# Reading the interface of a minibinder against archaeal NIP7

The target was the archaeal 60S ribosome subunit biogenesis protein NIP7 pre-PUA domain-containing protein, and the binder was a 71-residue helical miniprotein. Every structure and binding effect here comes from a prediction model, so these are plausible estimates rather than measurements.

Target: MMEGRFLNAKEKKPIYSALENQFGVLQKFDSALWMNAKKRVYLVNNDIAEFPIGQIRVDSFGLYIGEFLDPAFRPSVEGSQFISHLATKNILDLTEEQVRLYFQGDAFQIDQSLRGLFLLRSGDDIIGCAAAKDGMLINFHPKTRRIQHFHD

Starting design: ELSLYEQLKKGGFKEVKKEFLKLPKEEQKKLVKESFKEMAEAVKKGEISMSDPEVKNIFQQVQFLGFLAGQ

Predicted complex (target, then binder):
């Protein structure tokens, strides 16, 4: 387990800037942000401090939303699902074959005009995030072993 | 009226989320807060445990709904 801390306004600013640049997210989160030494970022509901649920660590109960590698934010699966409710750009609908390739960890051809990070959608579900570069969608997530499902 | 915890225990997240999002933001926030209070009390009494995967999953689902209610 890595030690971490709650982020202040100055520390949140570059994360919000990344989310705006990458996904068009303009709303700031009405939640605490907590980040560990590996740059993994968690959302923490403000009400938990008022109603503590035992002696549990933030990286156990917080919602892991991604890694912040300044200036980029790499969403987790859960983070992609949350961010998709706020995003105004860079949501990519995948075909069934592309979904299979994505889960296999394979890169695949895409429109050469697409560049940057994309939230990936299969039907009504956000399944993760990937990078578009040089006509290829490159999966940078490790193989999925456990996923909390928050999609329809 | 059932709490969010009980709704999530009975039903699937997709259906509970759909009905939850129809509520006004103030009611959404109230239900989330009440659910955390209920869960905290139940854990304290030993009625549920955060080591139980079902309890953990419902807790995470309540949190996700709380994050949406804040937006």
């Amino acid at each position: 387990m890595m030690e971490g801390r709650f982020l202040n306004a100055k520390e949140k600013k570059p994360i919000y800037s990344a989310l705006e640049n990458q996904f068009g997210v303009l709303q700031k989160f009405d939640s605490a942000l907590w980040m560990n030494a590996k740059k993994r970022v968690y959302l923490v509901n403000n009400d938990i401090a008022e109603f503590p649920i035992g002696q549990i660590r933030v990286d156990s109960f917080g919602l892991y939303i991604g890694e912040f590698l300044d200036p980029a934010f790499r969403p987790s699966v859960e983070g992609s699902q949350f961010i998709s409710h706020l995003a105004t750009k860079n949501i990519l609908d995948l075909t069934e074959e592309q979904v299979r390739l994505y889960f296999q960890g394979d890169a695949f051809q895409i429109d050469q005009s697409l560049r940057g990070l994309f939230l990936l959608r299969s039907g009504d579900d956000i399944i993760g995030c990937a990078a578009a570069k040089d006509g290829m969608l490159i999966n940078f997530h490790p193989k999925t072993r456990r996923i909390q499902h928050f999609h329809d | 009226e059932l709490s969010l915890y009980e709704q999530l225990k009975k039903g699937g997240f997709k259906e509970v989320k759909k009905e939850f999002l129809k509520l006004p933001k103030e009611e959404q926030k109230k239900l989330v807060k009440e659910s955390f209070k209920e869960m905290a009390e139940a854990v304290k009494k030993g009625e549920i445990s955060m080591s139980d995967p079902e309890v953990k999953n419902i807790f995470q689902q309540v949190q996700f709904l709380g994050f949406l209610a804040g937006q």

The binder sat mainly on its third and fourth helices. From helix 3, Phe36 and Ala40 lay against target Phe51, while Lys33 formed a salt bridge with target Glu50. From helix 4, Phe59 met target Ile48, Ile53 and Phe61, and Gln60 and Gln63 hydrogen-bonded to the backbone of target Phe61. Further along, binder Phe64, Phe67, Leu68 and the terminal Gln71 gathered around target Phe82. This was the first working design.

## 1. Lys37Trp + Gly66Leu

Lys37Trp + Gly66Leu was predicted to be deleterious. Binder Lys37 had rested against target Phe51, and Gly66 had only grazed target Asn45. The variant could not be placed reliably, so although either larger side chain might have crowded the interface, neither could be singled out.

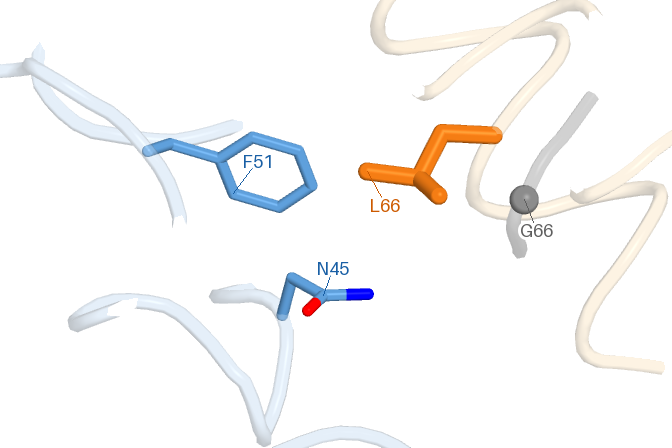
Gly66Leu with target Asn45 and Phe51, showing the old side chain in gray, the new one in orange and target residues in blue. In every panel, a dashed line is a polar contact in that particular model; the text goes by what most predictions agree on, which may be fewer bonds.

## 2. Gln71Glu

With Gln71Glu, predicted affinity fell. Binder Gln71 had hydrogen-bonded to target Gln27 and the backbone of Lys28 and Asp30. Glutamate stayed against target Phe82 and Leu86 but left Phe29, and bonded to Gln27 only through its own backbone. A carboxylate cannot donate hydrogen bonds as an amide does, which probably mattered along this loop.

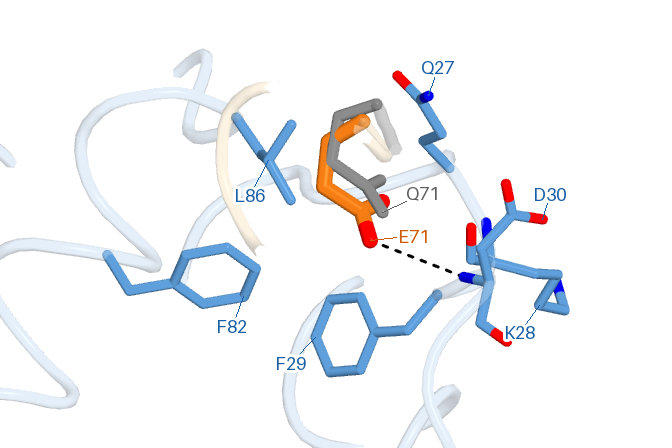
Gln71Glu beside target Gln27, Lys28, Phe29 and Asp30.

## 3. Gly66Pro

The Gly66Pro design was predicted to bind worse. No dependable arrangement emerged to replace the glycine's glancing contact with target Asn45. Proline lacks the backbone NH that a helix relies on, so it may have distorted helix 4.

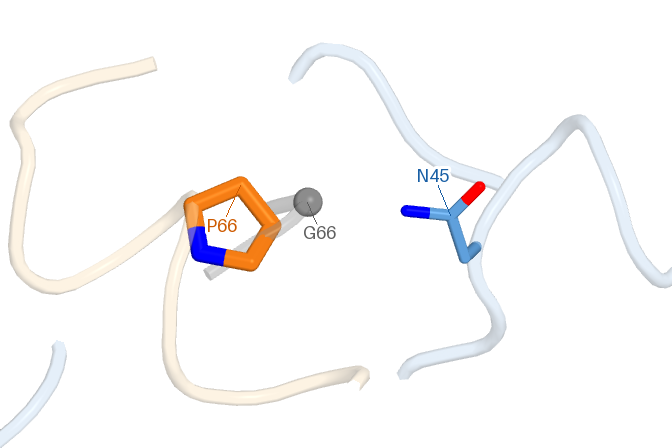
Gly66Pro next to target Asn45.

## 4. Lys17Gln + Gly70Ile

Predicted affinity dropped sharply with Lys17Gln + Gly70Ile. Binder Lys17, on helix 2, had hydrogen-bonded to target His85, and Gly70 had brushed target Asp30. Isoleucine may have suited those polar surroundings poorly, but the complex was too uncertain to separate the two effects.

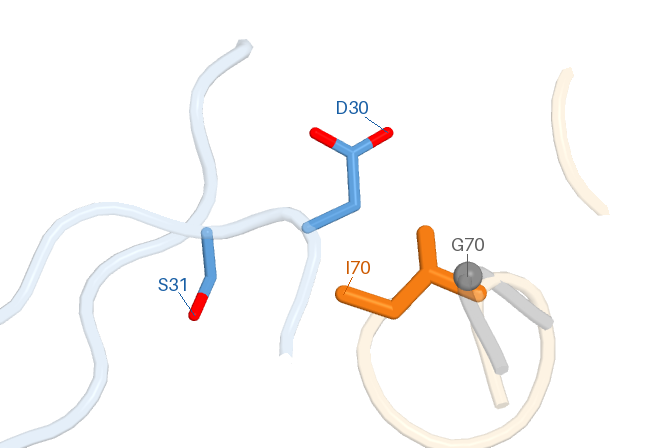
Gly70Ile near target Asp30 and Ser31.

## 5. Gln63Val + Leu68Ile

Gln63Val + Leu68Ile was expected to reduce affinity greatly. Binder Gln63 had bonded to the backbone of target Phe61, which valine's side chain cannot do, and Leu68 had leaned on target Phe82 and His85. Both replacements are also β-branched and less comfortable in a helix. The model found no convincing placement, leaving the cause open.

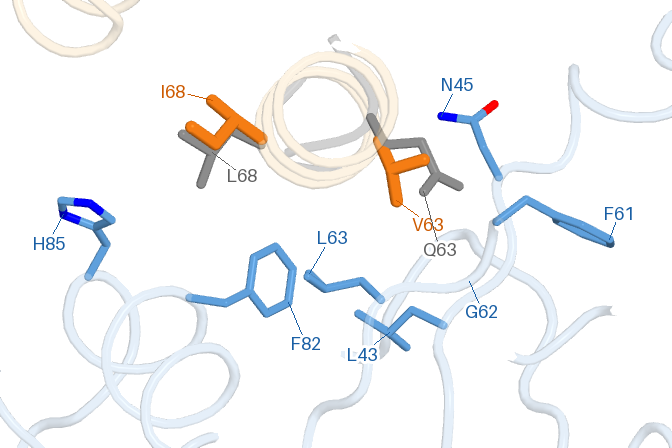
Gln63Val + Leu68Ile with target Phe61, Phe82 and His85.

## 6. Gly70Ala

Gly70Ala was predicted to be deleterious. Alanine adds just a methyl group near target Asp30 and usually stabilizes a helix, yet the binder's position became uncertain. The glycine's faint contact offered no explanation.

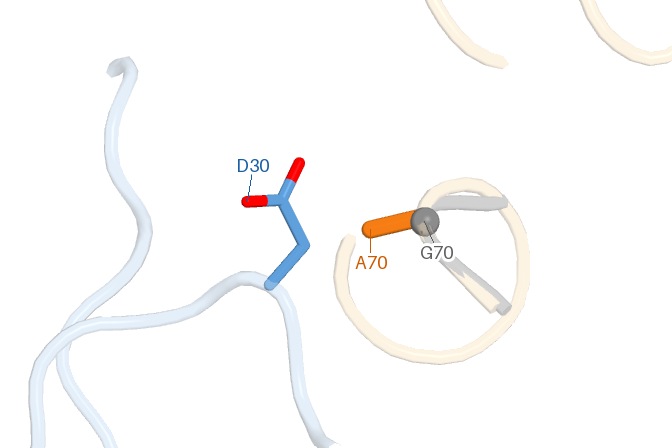
Gly70Ala beside target Asp30.

## 7. Gln63Asn

Gln63Asn brought a large decrease in predicted affinity, and the model no longer settled on a binding mode. Asparagine keeps the amide but is one carbon shorter. The likely lesson, consistent with the earlier valine, was that binder position 63 needed both reach and polarity to bond to the backbone of target Phe61.

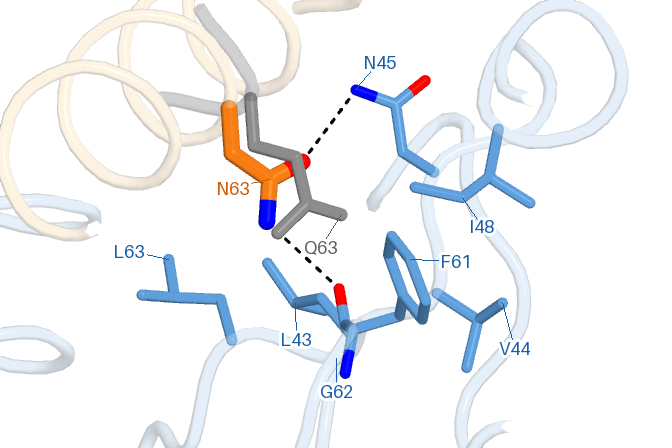
Gln63Asn among target Asn45, Phe61 and Gly62.

## 8. Phe67Ile

Phe67Ile was expected to enhance affinity. The binder's phenylalanine had occupied a patch formed by target Ser31, Leu43, Val44, Asn45, Leu63 and Phe82, and isoleucine kept all of these but Val44. Nearby, binder Gln63 gained contact with target Gly62, and the backbone of Gly66 now hydrogen-bonded to target Asn45.

The smaller hydrophobic side chain may have let helix 4 seat more closely, outweighing contacts lost between binder Phe36 and target Phe51, and between binder Gln71 and target Leu86. This became the working design.

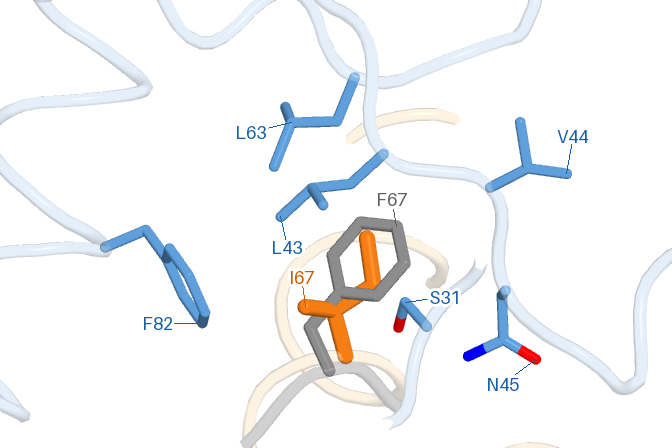
Phe67Ile among target Leu43, Asn45, Leu63 and Phe82.

## 9. Gln60Met

The Gln60Met design was predicted to bind far worse. In the working design, binder Gln60 hydrogen-bonded to the backbone of target Ser60 and Phe61. Methionine has similar length but no amide, and losing those bonds may be why the variant could not be positioned with confidence.

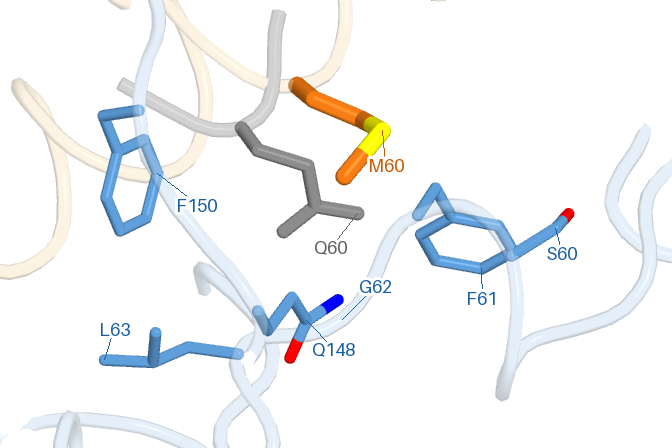
Gln60Met beside target Ser60 and Phe61.

## 10. Gln71Glu

On the Ile67 background, Gln71Glu made predicted affinity fall steeply. Glutamate touched target Phe29 and Leu86, but gave up Phe82 and the hydrogen bonds to the Lys28 and Asp30 backbone. The bond from binder Gly66 to target Asn45 also vanished, while Gln60 gained one to the backbone of target Gly62. Again, an acid seemed a poor substitute for the amide, especially near the acidic target Asp30.

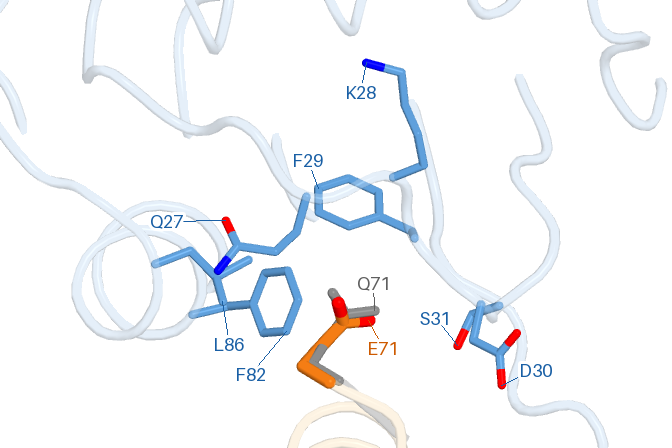
Gln71Glu with target Lys28, Asp30, Phe82 and Leu86.

## 11. Gln60Asn + Phe64Lys

Gln60Asn + Phe64Lys was predicted to be strongly deleterious. The pair shortened the amide that reached the target backbone and put a charge where binder Phe64 had nestled against target Leu63, Gln81, Phe82 and Phe150. Either could have been costly, and no trustworthy complex was available to distinguish them.

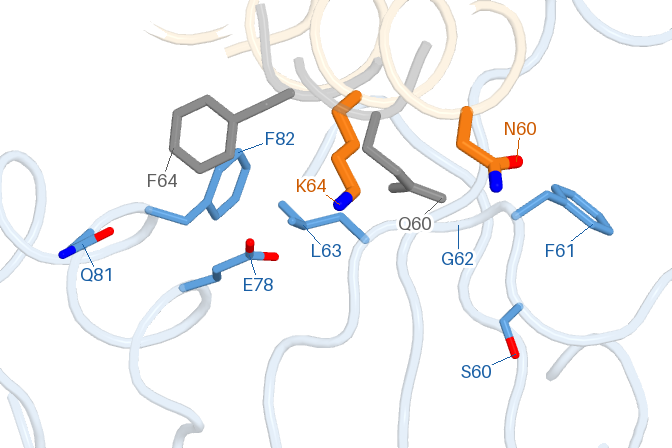
Gln60Asn + Phe64Lys near target Ser60, Phe61, Leu63 and Phe82.

## 12. Gln60Ser + Gln71Tyr

Predicted affinity decreased greatly with Gln60Ser + Gln71Tyr. Both of these binder glutamines had bonded to target backbone, Gln60 at Ser60 and Phe61, and Gln71 at Lys28 and Asp30. Serine is much shorter and tyrosine much bulkier, but with the placement unresolved, their separate effects stayed unknown.

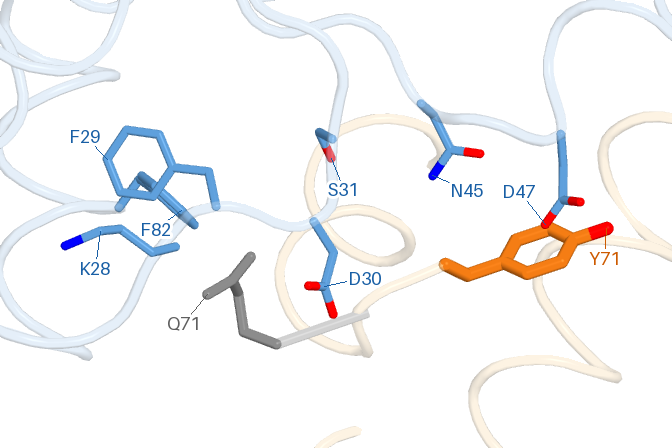
Gln71Tyr near target Lys28, Asp30 and Phe82, with the variant laid onto the earlier design's pose.

## 13. Gln63Ser + Gln71Ala

Gln63Ser + Gln71Ala was predicted to bind much worse. The binder shifted on the target, and the side-chain hydrogen bonds of both glutamines were gone. Ser63 bonded to target Asn45, and Ala71 to target Asn46, only through their backbones. Binder Gln60 also lost its bond to target Phe61, suggesting that these amides had jointly held helix 4 in register.

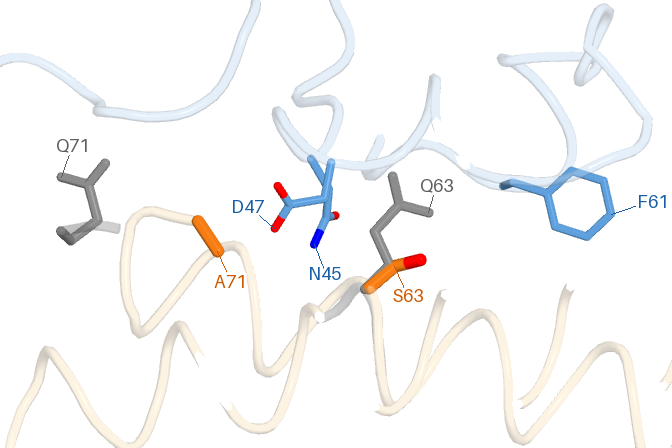
Gln63Ser + Gln71Ala with target Asn45, Asp47 and Phe61, with the old binder laid onto the new pose.

## 14. Gly70Glu

Gly70Glu was expected to reduce affinity. Where glycine had offered almost nothing, glutamate hydrogen-bonded to target Ser31, Asn45 and Asn46, but it also brought a negative charge close to target Asp47. Elsewhere, binder Lys14 lost a salt bridge with target Asp125, and Lys17 its bond to target His85. These costs may have outweighed the new bonds and helix 3's added contact with target Phe51. The mutation was not kept.

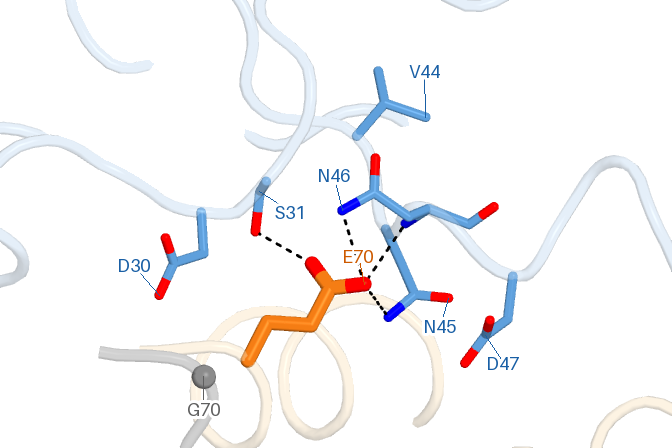
Gly70Glu among target Ser31, Asn45, Asn46 and Asp47.

## 15. Phe64Val

With Phe64Val, predicted affinity fell a long way, and the binder's placement became unreliable. Valine is hydrophobic but probably too small to span target Leu63, Gln81, Phe82 and Phe150 as the ring had. Like the lysine tried earlier, it removed a broad nonpolar surface from binder position 64.

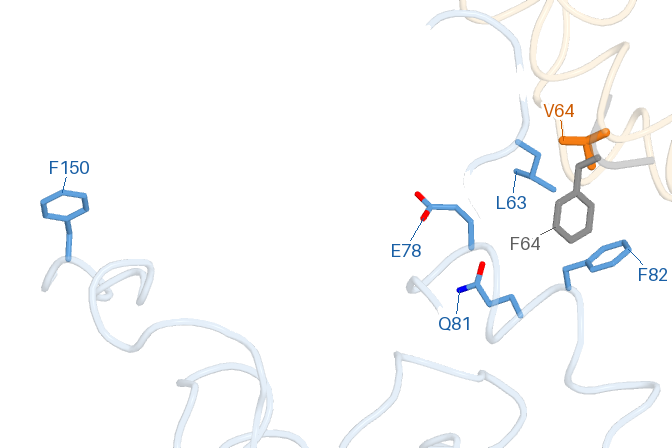
Phe64Val facing target Leu63, Gln81, Phe82 and Phe150.

## 16. Lys56Phe + Gly70Glu

Lys56Phe + Gly70Glu produced a large rise in predicted affinity. Binder Lys56 had made no consistent contact, whereas phenylalanine settled against target Ile56 and Ser60. Glu70 made the same hydrogen bonds as in design 14, and the Lys14 and Lys17 interactions were again lost. Binder Phe36 gained contact with target Ile48 and Glu50.

Since design 14 differed only at position 56, the phenylalanine accounted for the turnaround, probably by covering more hydrophobic surface. It was never tried without Glu70, so whether it needed that partner remained unknown. Both mutations entered the working design.

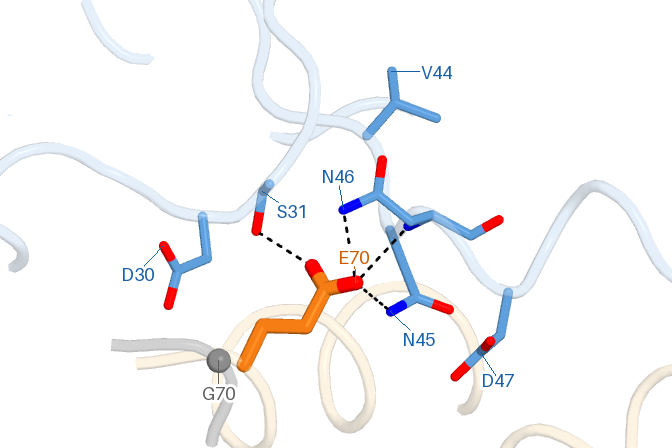
Gly70Glu with target Ser31, Asn45, Asn46 and Asp47.

## 17. Phe59Ile

Phe59Ile was predicted to be highly deleterious. The binder's ring had bridged target Ile48, Phe51 and Phe61, and isoleucine no longer reached Ile48. Neighboring binder Phe56 also left target Ile56 and touched Phe61. The substitution that had helped at position 67 apparently left this site underfilled.

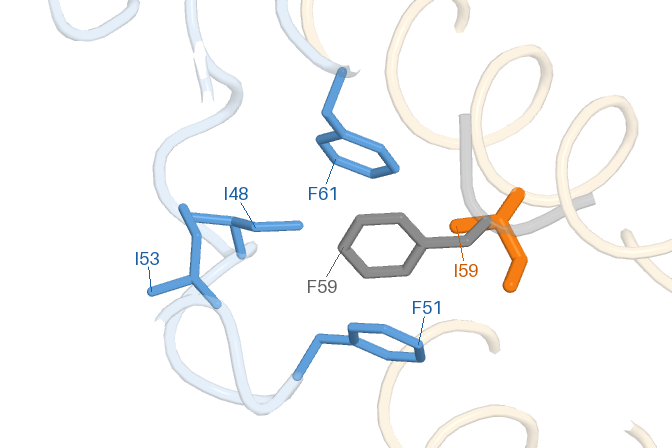
Phe59Ile among target Ile48, Phe51 and Phe61.

## 18. Glu70Arg

The Glu70Arg design was predicted to bind far worse. Arginine formed salt bridges with target Asp30 and Asp47, but abandoned the hydrogen bonds to Ser31, Asn45 and Asn46. Binder Phe56 also lost target Ile56, and Gln63 lost target Val44. In this background, the glutamate's close fit seemed to matter more than complementary charge.

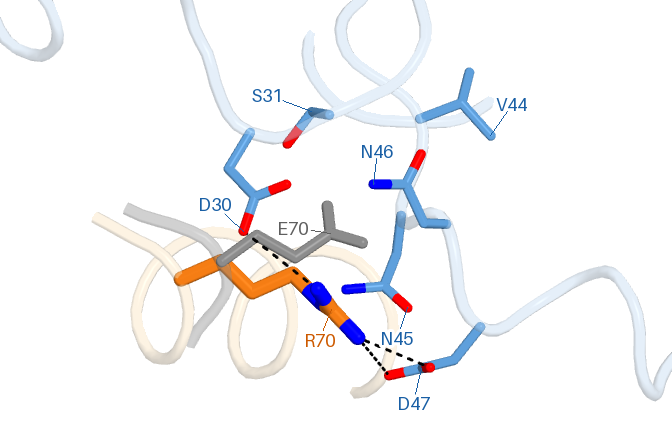
Glu70Arg with target Asp30, Ser31, Asn45, Asn46 and Asp47.

## 19. Ala40Val

Ala40Val was expected to reduce affinity substantially. Binder Ala40 had sat against target Phe51, yet the larger valine made no lasting contact. Binder Lys33 and Phe36 both lost target Glu50, and Phe36 lost Phe51 too. The branched side chain may have nudged helix 3 away.

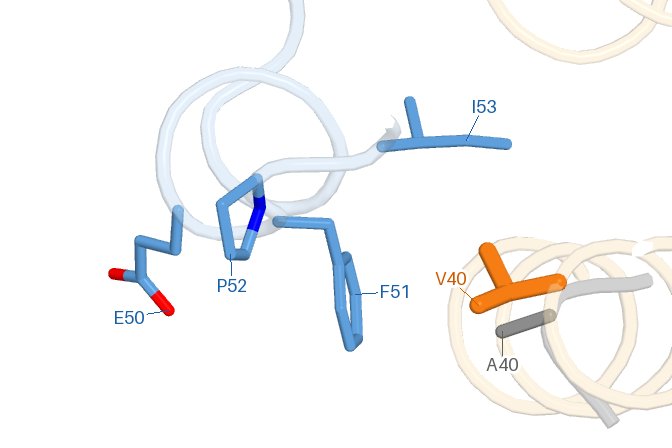
Ala40Val near target Glu50 and Phe51.

## What this target wants from a binder

The best design overall was design 16, carrying Lys56Phe + Phe67Ile + Gly70Glu. It was predicted to bind far better than the starting design, with a confidently modelled interface.

Final design: ELSLYEQLKKGGFKEVKKEFLKLPKEEQKKLVKESFKEMAEAVKKGEISMSDPEVFNIFQQVQFLGILAEQ

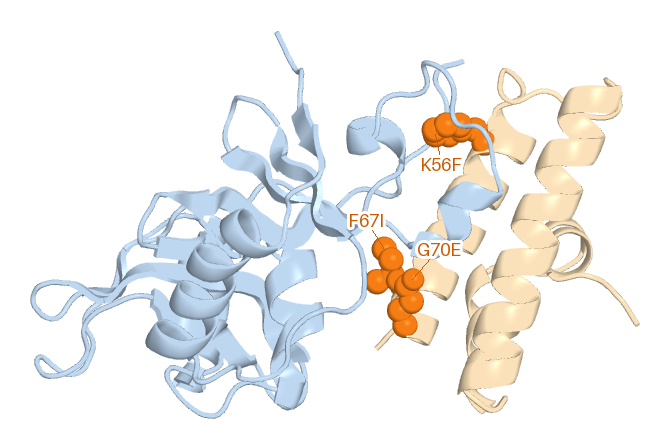
The final complex, with the target in pale blue, the binder in pale orange and side chains that differ from the start as orange spheres.

The predictions favored hydrophobic side chains sized to each site along binder helix 4: phenylalanine at 56 against target Ile56, at 59 between target Ile48, Phe51 and Phe61, and at 64 against target Leu63, but the smaller isoleucine at 67 by target Leu43 and Phe82. On helix 3, Phe36 and a small Ala40 flanked target Phe51.

They also favored full-length glutamines at binder positions 60 and 63, bonding to the target backbone around Phe61, and a neutral glutamine at 71. Gly66 was best left alone beside target Asn45. Glu70 suited target Ser31, Asn45 and Asn46, although it came out ahead only in combination with Phe56.

The changes to avoid, by these predictions, were shortening or removing those amides, shrinking Phe59 or Phe64, enlarging Ala40, putting proline in helix 4, and trading a well-fitted hydrogen-bond network for salt bridges.